A binder to this site had to solve two chemical problems at once: covering a patch of aromatic and aliphatic side chains, and accommodating the acidic and basic groups crowded around it. Burying nonpolar surface is generally favorable, whereas stripping water from a charge is costly unless a partner takes its place. The target was a three-helix bundle dimerization domain-containing protein from Rhodococcus, and the binder was a 120-residue nanobody. All structures and binding outcomes described here were computational predictions, and none was measured.

Target sequence: MGKKKDDADSKEAAALSDIAAAIKNDFPHLTDDDVAAMIARAREDFYNRPIRDFIPLFVERRIRAQLTNQKE

Starting nanobody: QVQLVESGGGLVQAGGSLRLSCAASGSTSGLDVMGWYRQAPGKQRELVAAINGRGSTLYGDFVKGRFTISRGNAKNTVYLQMNSLSVEDTAVYYCAAVVFLTLVDYDVYWGQGTQVTVSS

Modelled complex:
Amino acid sequence: MGKKKDDADSKEAAALSDIAAAIKNDFPHLTDDDVAAMIARAREDFYNRPIRDFIPLFVERRIRAQLTNQKE
Amino acid sequence: QVQLVESGGGLVQAGGSLRLSCAASGSTSGLDVMGWYRQAPGKQRELVAAINGRGSTLYGDFVKGRFTISRGNAKNTVYLQMNSLSVEDTAVYYCAAVVFLTLVDYDVYWGQGTQVTVSS
């Protein structure tokens, strides 16, 4: 049997927390609330995807693209 | 269409090392995440490692620092360095690649798999 749904949600949340820290390190002008809001919005784009393992990387991709486009 | 070609699997003694490779070819515009899954008999396929176009990585909990995913310079090739292997690592290892079609829509492609067998 695979892992329970609650375990999978906890792993996704932990990976997103690591990504938040990496983003704040690279963009130190962002507040914790800024990054949390960006993660929440990006995560909604992938709400119903059947394979959740990649979601943290997809969220990071979206956020970093937004941040670099804003600098341009 | 994207084709994935895996290599590097085989038989290895416990404690040993293997390096898996996967190369993507075809319509790779929009290729972002590449990674590895594994499936042992009677078990569900599980994430081993993934890496995106920026180099950000994820690992399955069972990896515990023993495996390292990396990406070749052209970004169409991914490698999995597997150290300190145990019999519990015996599985078919599948390469996966994610190709984005839009900001949020994507296709996932799978390789045919390469067998890794760890003997005691």

Residues were numbered sequentially along each chain, without an antibody numbering scheme. In the starting model, the nanobody's three CDR loops and adjacent framework covered target F46, F54, L57 and F58, and met charged target residues including R49, D53, E60 and R61. Each mutant was made from and compared with the reference, meaning the best design so far, which initially was the starting nanobody.

The first mutant was L58K+L103D. Binder L58, in CDR2, lay against target P56 and L57, while L103, in CDR3, only grazed target F46, R61 and R62. The mutant underperformed in silico and could not be placed reliably on the target. Both mutations put a charge where a leucine had been, so desolvation may have been the cost.

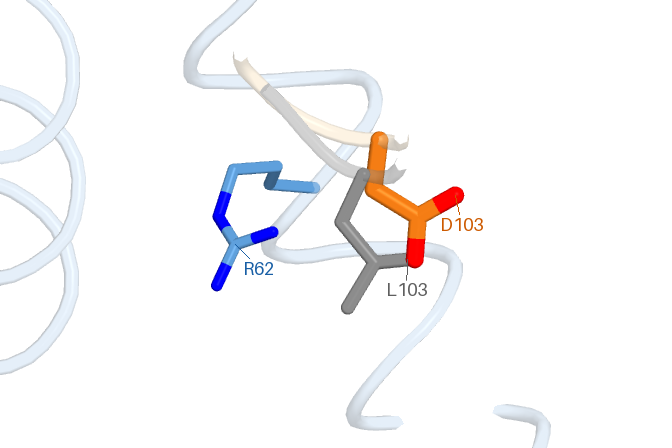
Binder L103D near target R62, with the old side chain gray, the new one orange and the target blue. Here and below, any dashes link polar atoms that lie close in one sampled model; the text goes by what most predictions agree on, which may be fewer bonds.

R54E+V104W altered binder R54, which formed a salt bridge with target E60 and lay against R64, and binder V104, which touched target D45, F46 and R62 and made a backbone hydrogen bond to R49. The pair was computed to be strongly unfavorable. No dependable complex emerged; charge reversal beside target E60 and the bulk of tryptophan were both plausible causes.

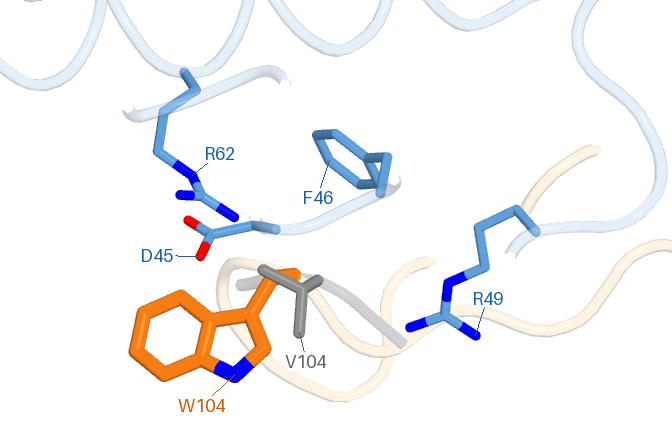
Binder V104W with target D45, F46, R49 and R62.

In L103G+Y106L, the lightly engaged binder L103 changed together with Y106, whose side chain rested on target F46, R49 and F58. This mutant was inferior by the score, and its binding mode was uncertain. Leucine may have been a poor substitute for a ring among target phenylalanines, although glycine could also have loosened the loop.

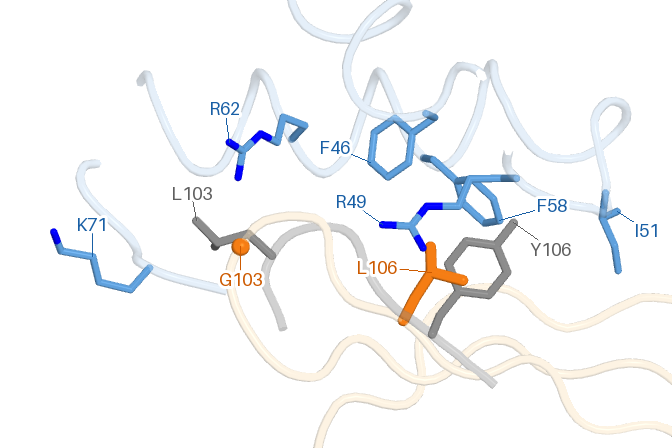
Binder L103G+Y106L with target F46, R49, F58 and R62.

D105Q+Y106I replaced the same tyrosine along with binder D105, the salt-bridge partner of target R49. It underperformed the reference in silico, leaving no trustworthy geometry to inspect. Loss of the aromatic ring was a possible cause shared with the previous mutant, but the removed charge could not be excluded.

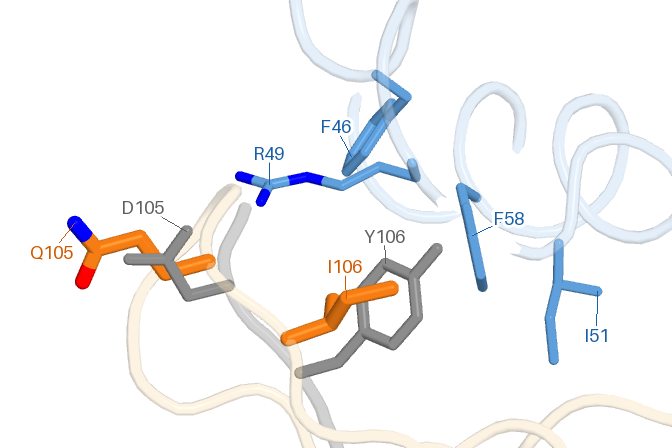
Binder D105Q+Y106I with target F46, R49, I51 and F58.

The single mutation R54D changed the binder arginine that sat between target E60, an opposite charge, and target R64, a like one. It was computed to be unfavorable. Although the complex was not modelled with confidence, the result suggested that arginine's reach and pairing with E60 outweighed any repulsion from R64.

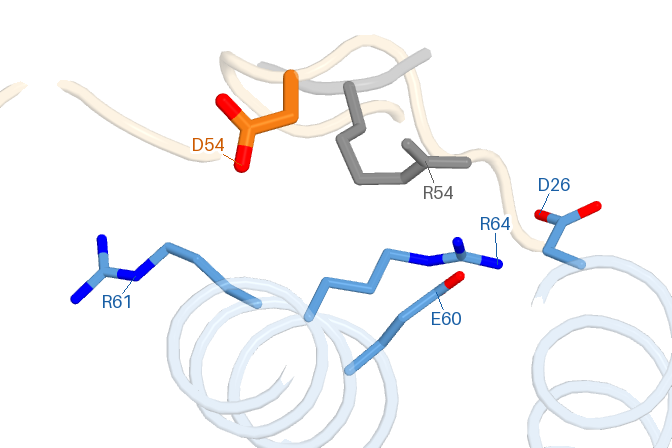
Binder R54D with target E60, R61 and R64.

R54W+F100M exchanged that arginine for an aromatic residue and altered binder F100, which lay on target F58 and R61. By the score it was inferior, so the starting nanobody remained the reference. No reliable structure showed why, but tryptophan could not form the salt bridge, and methionine lacked phenylalanine's flat face.

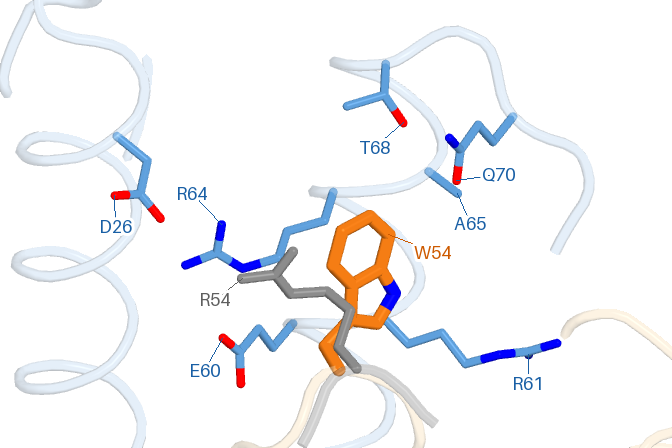
Binder R54W with target E60, R61 and R64.

L101H+L103P changed two CDR3 leucines: L101 had no persistent target contact, and L103 only brushed target F46, R61 and R62. The mutant outperformed the reference by a wide margin in silico, and both mutations were carried forward. H101 still made no steady contact, P103 met target E72, and the salt bridge from binder D105 to target R49 disappeared. These contacts hardly explained so large a gain. A better loop conformation was possible, but neither mutation could be credited alone.

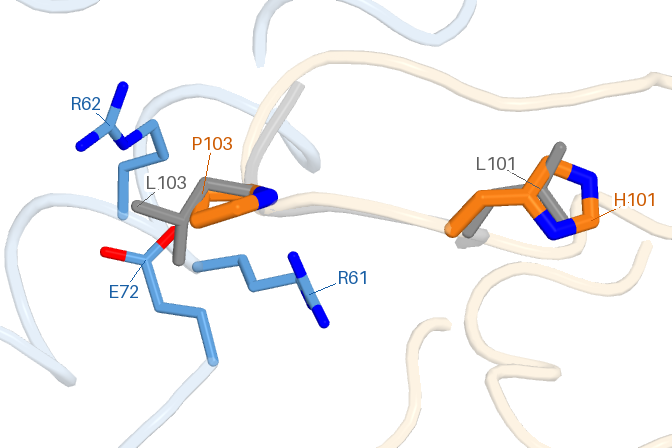
Binder L101H+L103P with target R61, R62 and E72.

S56E+V108D introduced acids at binder S56, which hydrogen-bonded to target E60, and binder V108, which touched target I51. The combination was computed to be unfavorable. E56 sat close to the like charge of E60, D108 had no stable partner, and binder D32, V33 and L58 each lost packing, despite new contacts elsewhere. Repulsion and reduced nonpolar contact probably both contributed.

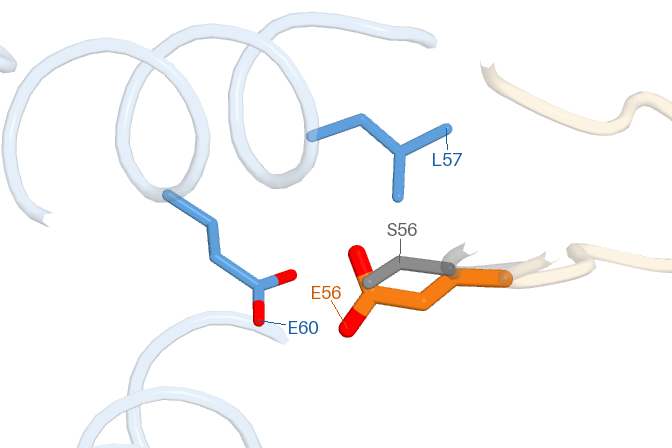
Binder S56E with target L57 and E60.

S56T+V104I added one carbon each to binder S56, the partner of target E60, and binder V104, which lay against target D45, F46 and R62. The mutant was superior by the score and became the reference. T56 kept the hydrogen bond and also packed against target L57 and E60, while I104 reproduced valine's contacts. Binder N52 gained a hydrogen bond to E60, and binder Y106 lost its contact with target R49. Threonine's extra packing was a plausible reason, though it was not isolated.

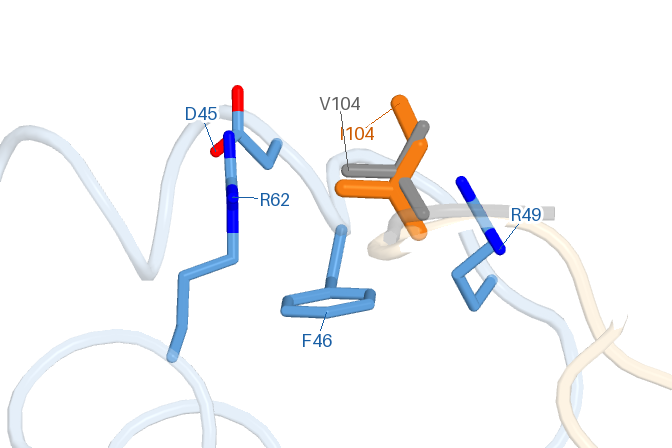
Binder V104I with target D45, F46, R49 and R62.

V108F enlarged the binder valine that touched target I51. It performed about equally in silico and was not retained. Phenylalanine reached target F54 as well as I51, but binder N52 lost its hydrogen bond to target E60, and binder L58 its contact with target P56. Gains and losses may have cancelled.

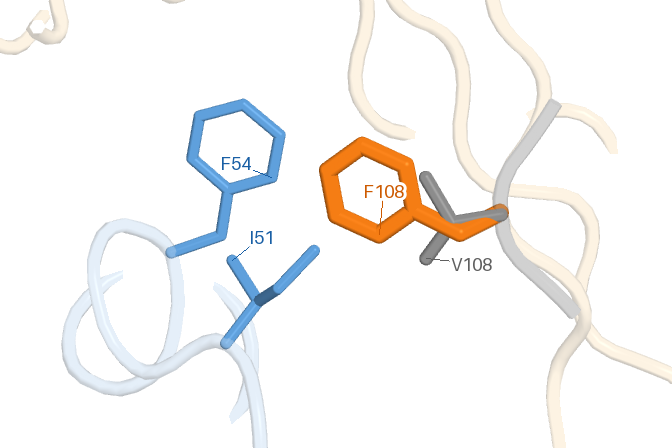
Binder V108F with target I51 and F54.

N52S+F100P altered binder N52, which touched target L57 and hydrogen-bonded to E60, and binder F100, which by then lay on target F46, F58 and R61. It was far inferior by the score. S52 kept only L57, P100 kept only F58, and binder I104 lost target R62. New polar contacts from binder D105 and Y106 apparently could not compensate. Either the lost hydrogen bond or the lost aromatic packing might have been responsible.

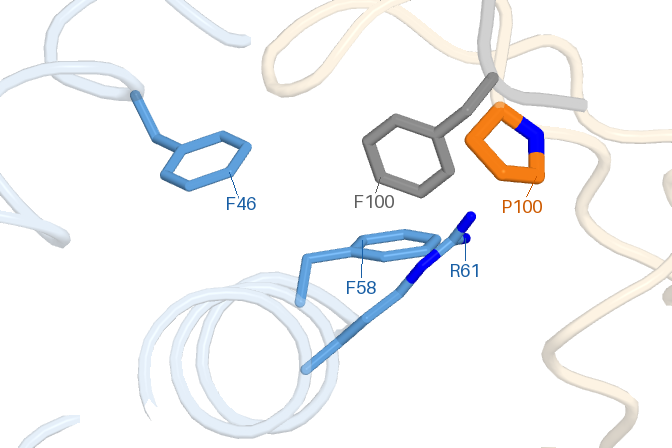
Binder F100P with target F46, F58 and R61.

V33L+F100D changed that phenylalanine together with binder V33, a CDR1 residue seated among target F54, L57 and F58. The mutant underperformed severely in silico and yielded no convincing complex. A carboxylate would probably be poorly solvated against the target's aromatic rings, and leucine may have overfilled the space that held valine.

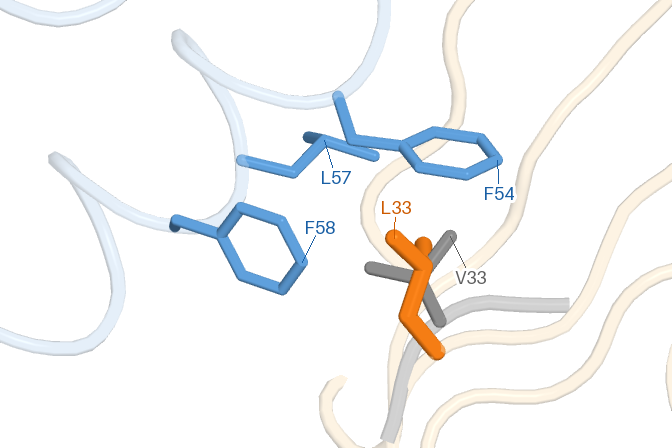
Binder V33L with target F54, L57 and F58.

F100I+Y106F modified two binder aromatic residues that both contacted target F46 and F58. It was computed to be highly unfavorable, and its orientation on the target was unresolved. Since both replacements were nonpolar, hydrophobicity alone seemed insufficient; the ring at position 100, the hydroxyl at position 106, or both may have mattered.

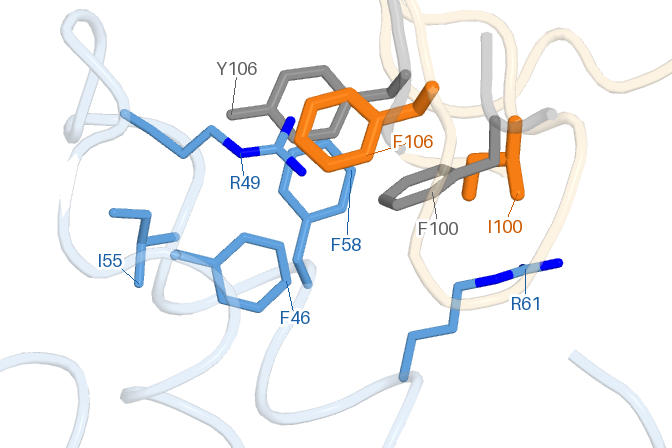
Binder F100I+Y106F with target F46, R49, F58 and R61.

N52S was then made alone, shortening the binder residue that touched target L57 and hydrogen-bonded to E60. It outperformed the reference in silico and replaced it. Serine retained L57 without the hydrogen bond, and binder framework residue W110 gained contact with target I51. The smaller side chain may have let the nanobody settle differently. This result also pointed to F100P as the damaging part of N52S+F100P.

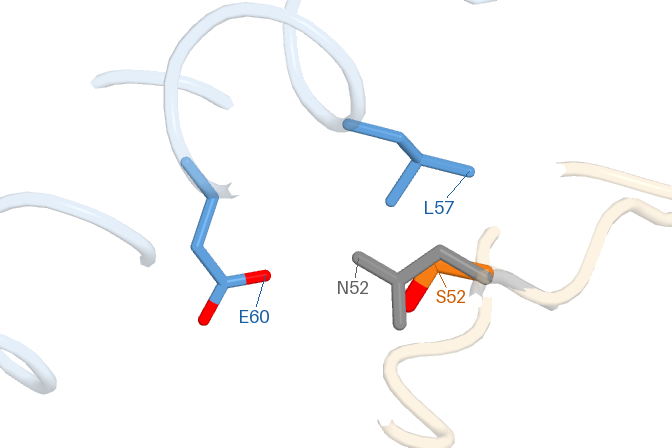
Binder N52S with target L57 and E60.

S52K+Y106G replaced the new serine, beside target L57, and binder Y106, which in this reference touched target F46, R49 and F58. The score placed it far below the reference, and no credible binding mode was found. Glycine removed an entire aromatic side chain, while lysine brought length and charge next to a target leucine; either could have disrupted the interface.

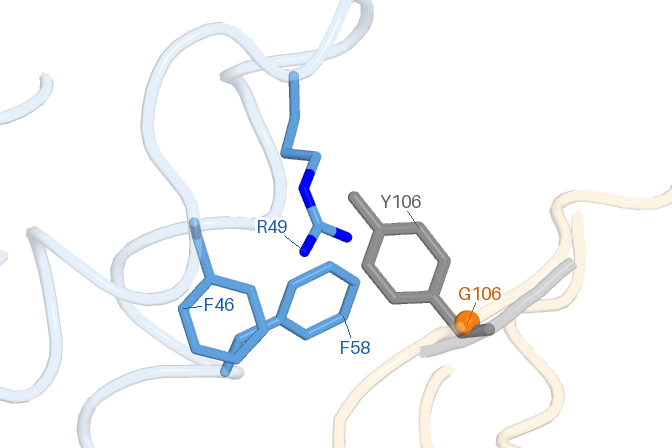
Binder Y106G, laid onto the earlier design's pose, with target F46, R49 and F58.

P103G removed the binder proline that lay against target E72. It was computed to be roughly neutral, and proline stayed. Glycine only skimmed target R61, R62 and E72, and the model lost both the salt bridge from binder D32 to target R61 and the hydrogen bond from binder Q44 to target K4. Neither those polar contacts nor proline's rigidity therefore appeared essential here.

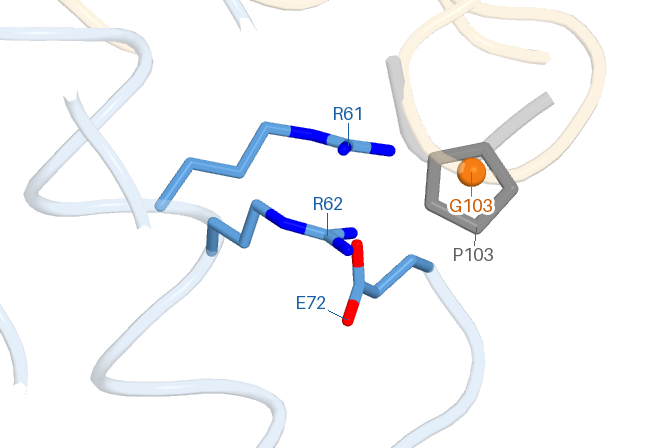
Binder P103G with target R61, R62 and E72.

I104T put a hydroxyl on the binder residue that packed against target D45, F46 and R62 and made a backbone hydrogen bond to R49. It was about equivalent by the score, leaving the reference unchanged. Threonine preserved all these contacts, suggesting that a compact, beta-branched shape sufficed and, indirectly, that S56T had mattered more in S56T+V104I.

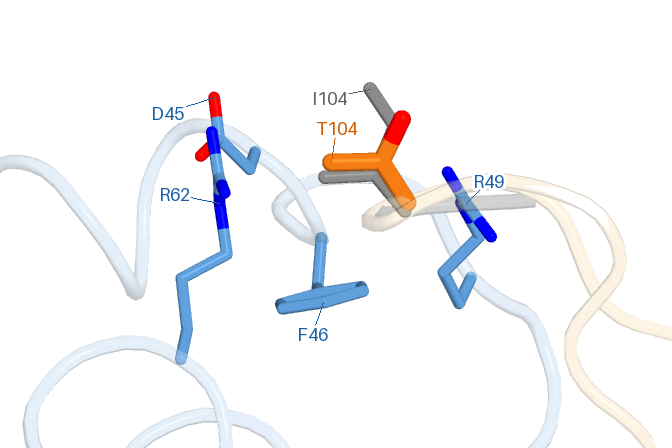
Binder I104T with target D45, F46, R49 and R62.

T56S+L58K altered binder T56, which touched target L57 and E60, and binder L58, which covered target P56 and L57. It underperformed in silico. S56 kept the hydrogen bond to E60 but lost the packing, and K58 made only glancing contact with target D53. Uncovering target L57 was the likely cost, although the two mutations were not separated.

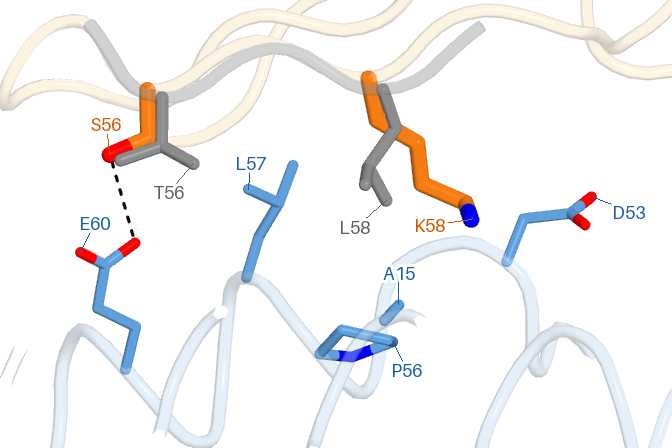
Binder T56S+L58K with target D53, P56, L57 and E60.

The best design overall carried N52S+S56T+L101H+L103P+V104I. It was far superior to the starting nanobody by the score, and its interface was predicted with confidence.

Final nanobody: QVQLVESGGGLVQAGGSLRLSCAASGSTSGLDVMGWYRQAPGKQRELVAAISGRGTTLYGDFVKGRFTISRGNAKNTVYLQMNSLSVEDTAVYYCAAVVFHTPIDYDVYWGQGTQVTVSS

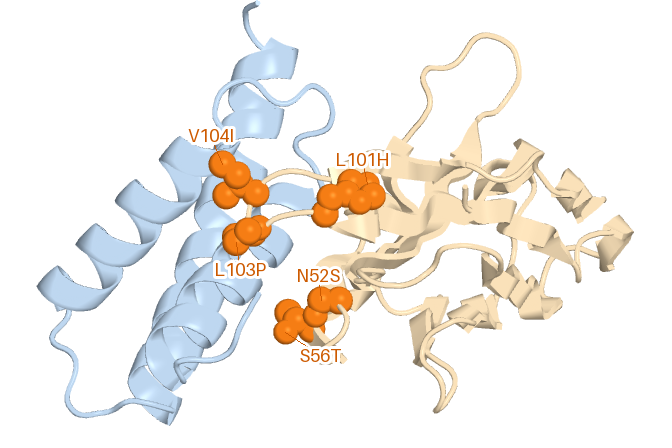
The whole final complex, with the target pale blue, the binder pale orange and side chains that differ from the start as orange spheres.

Taken together, the predictions favored a binder that covered the target's nonpolar patch with well-fitted side chains. Aromatic binder residues F100 and Y106 lay over target F46 and F58, and every mutant that altered either fared worse, although each also carried another mutation. Small nonpolar binder residues V33, A50 and V98 covered target F54, while serine at 52, threonine at 56 and leucine at 58 suited the surface around target L57. Around this core, binder R54 and T56 supplied a positive charge and a hydroxyl to target E60, and binder Y37, never varied, hydrogen-bonded to target D53.

The models allowed more freedom elsewhere in the binder, accepting proline or glycine at 103 in the presence of H101, isoleucine or threonine at 104, and valine or phenylalanine at 108. They disfavored designs that placed acids next to target E60, put charges in place of nonpolar contacts, or stripped the rings from binder positions 100 and 106. Additional hydrogen bonds and salt bridges did not reliably improve predicted binding, which appeared to depend more on keeping the hydrophobic patch covered.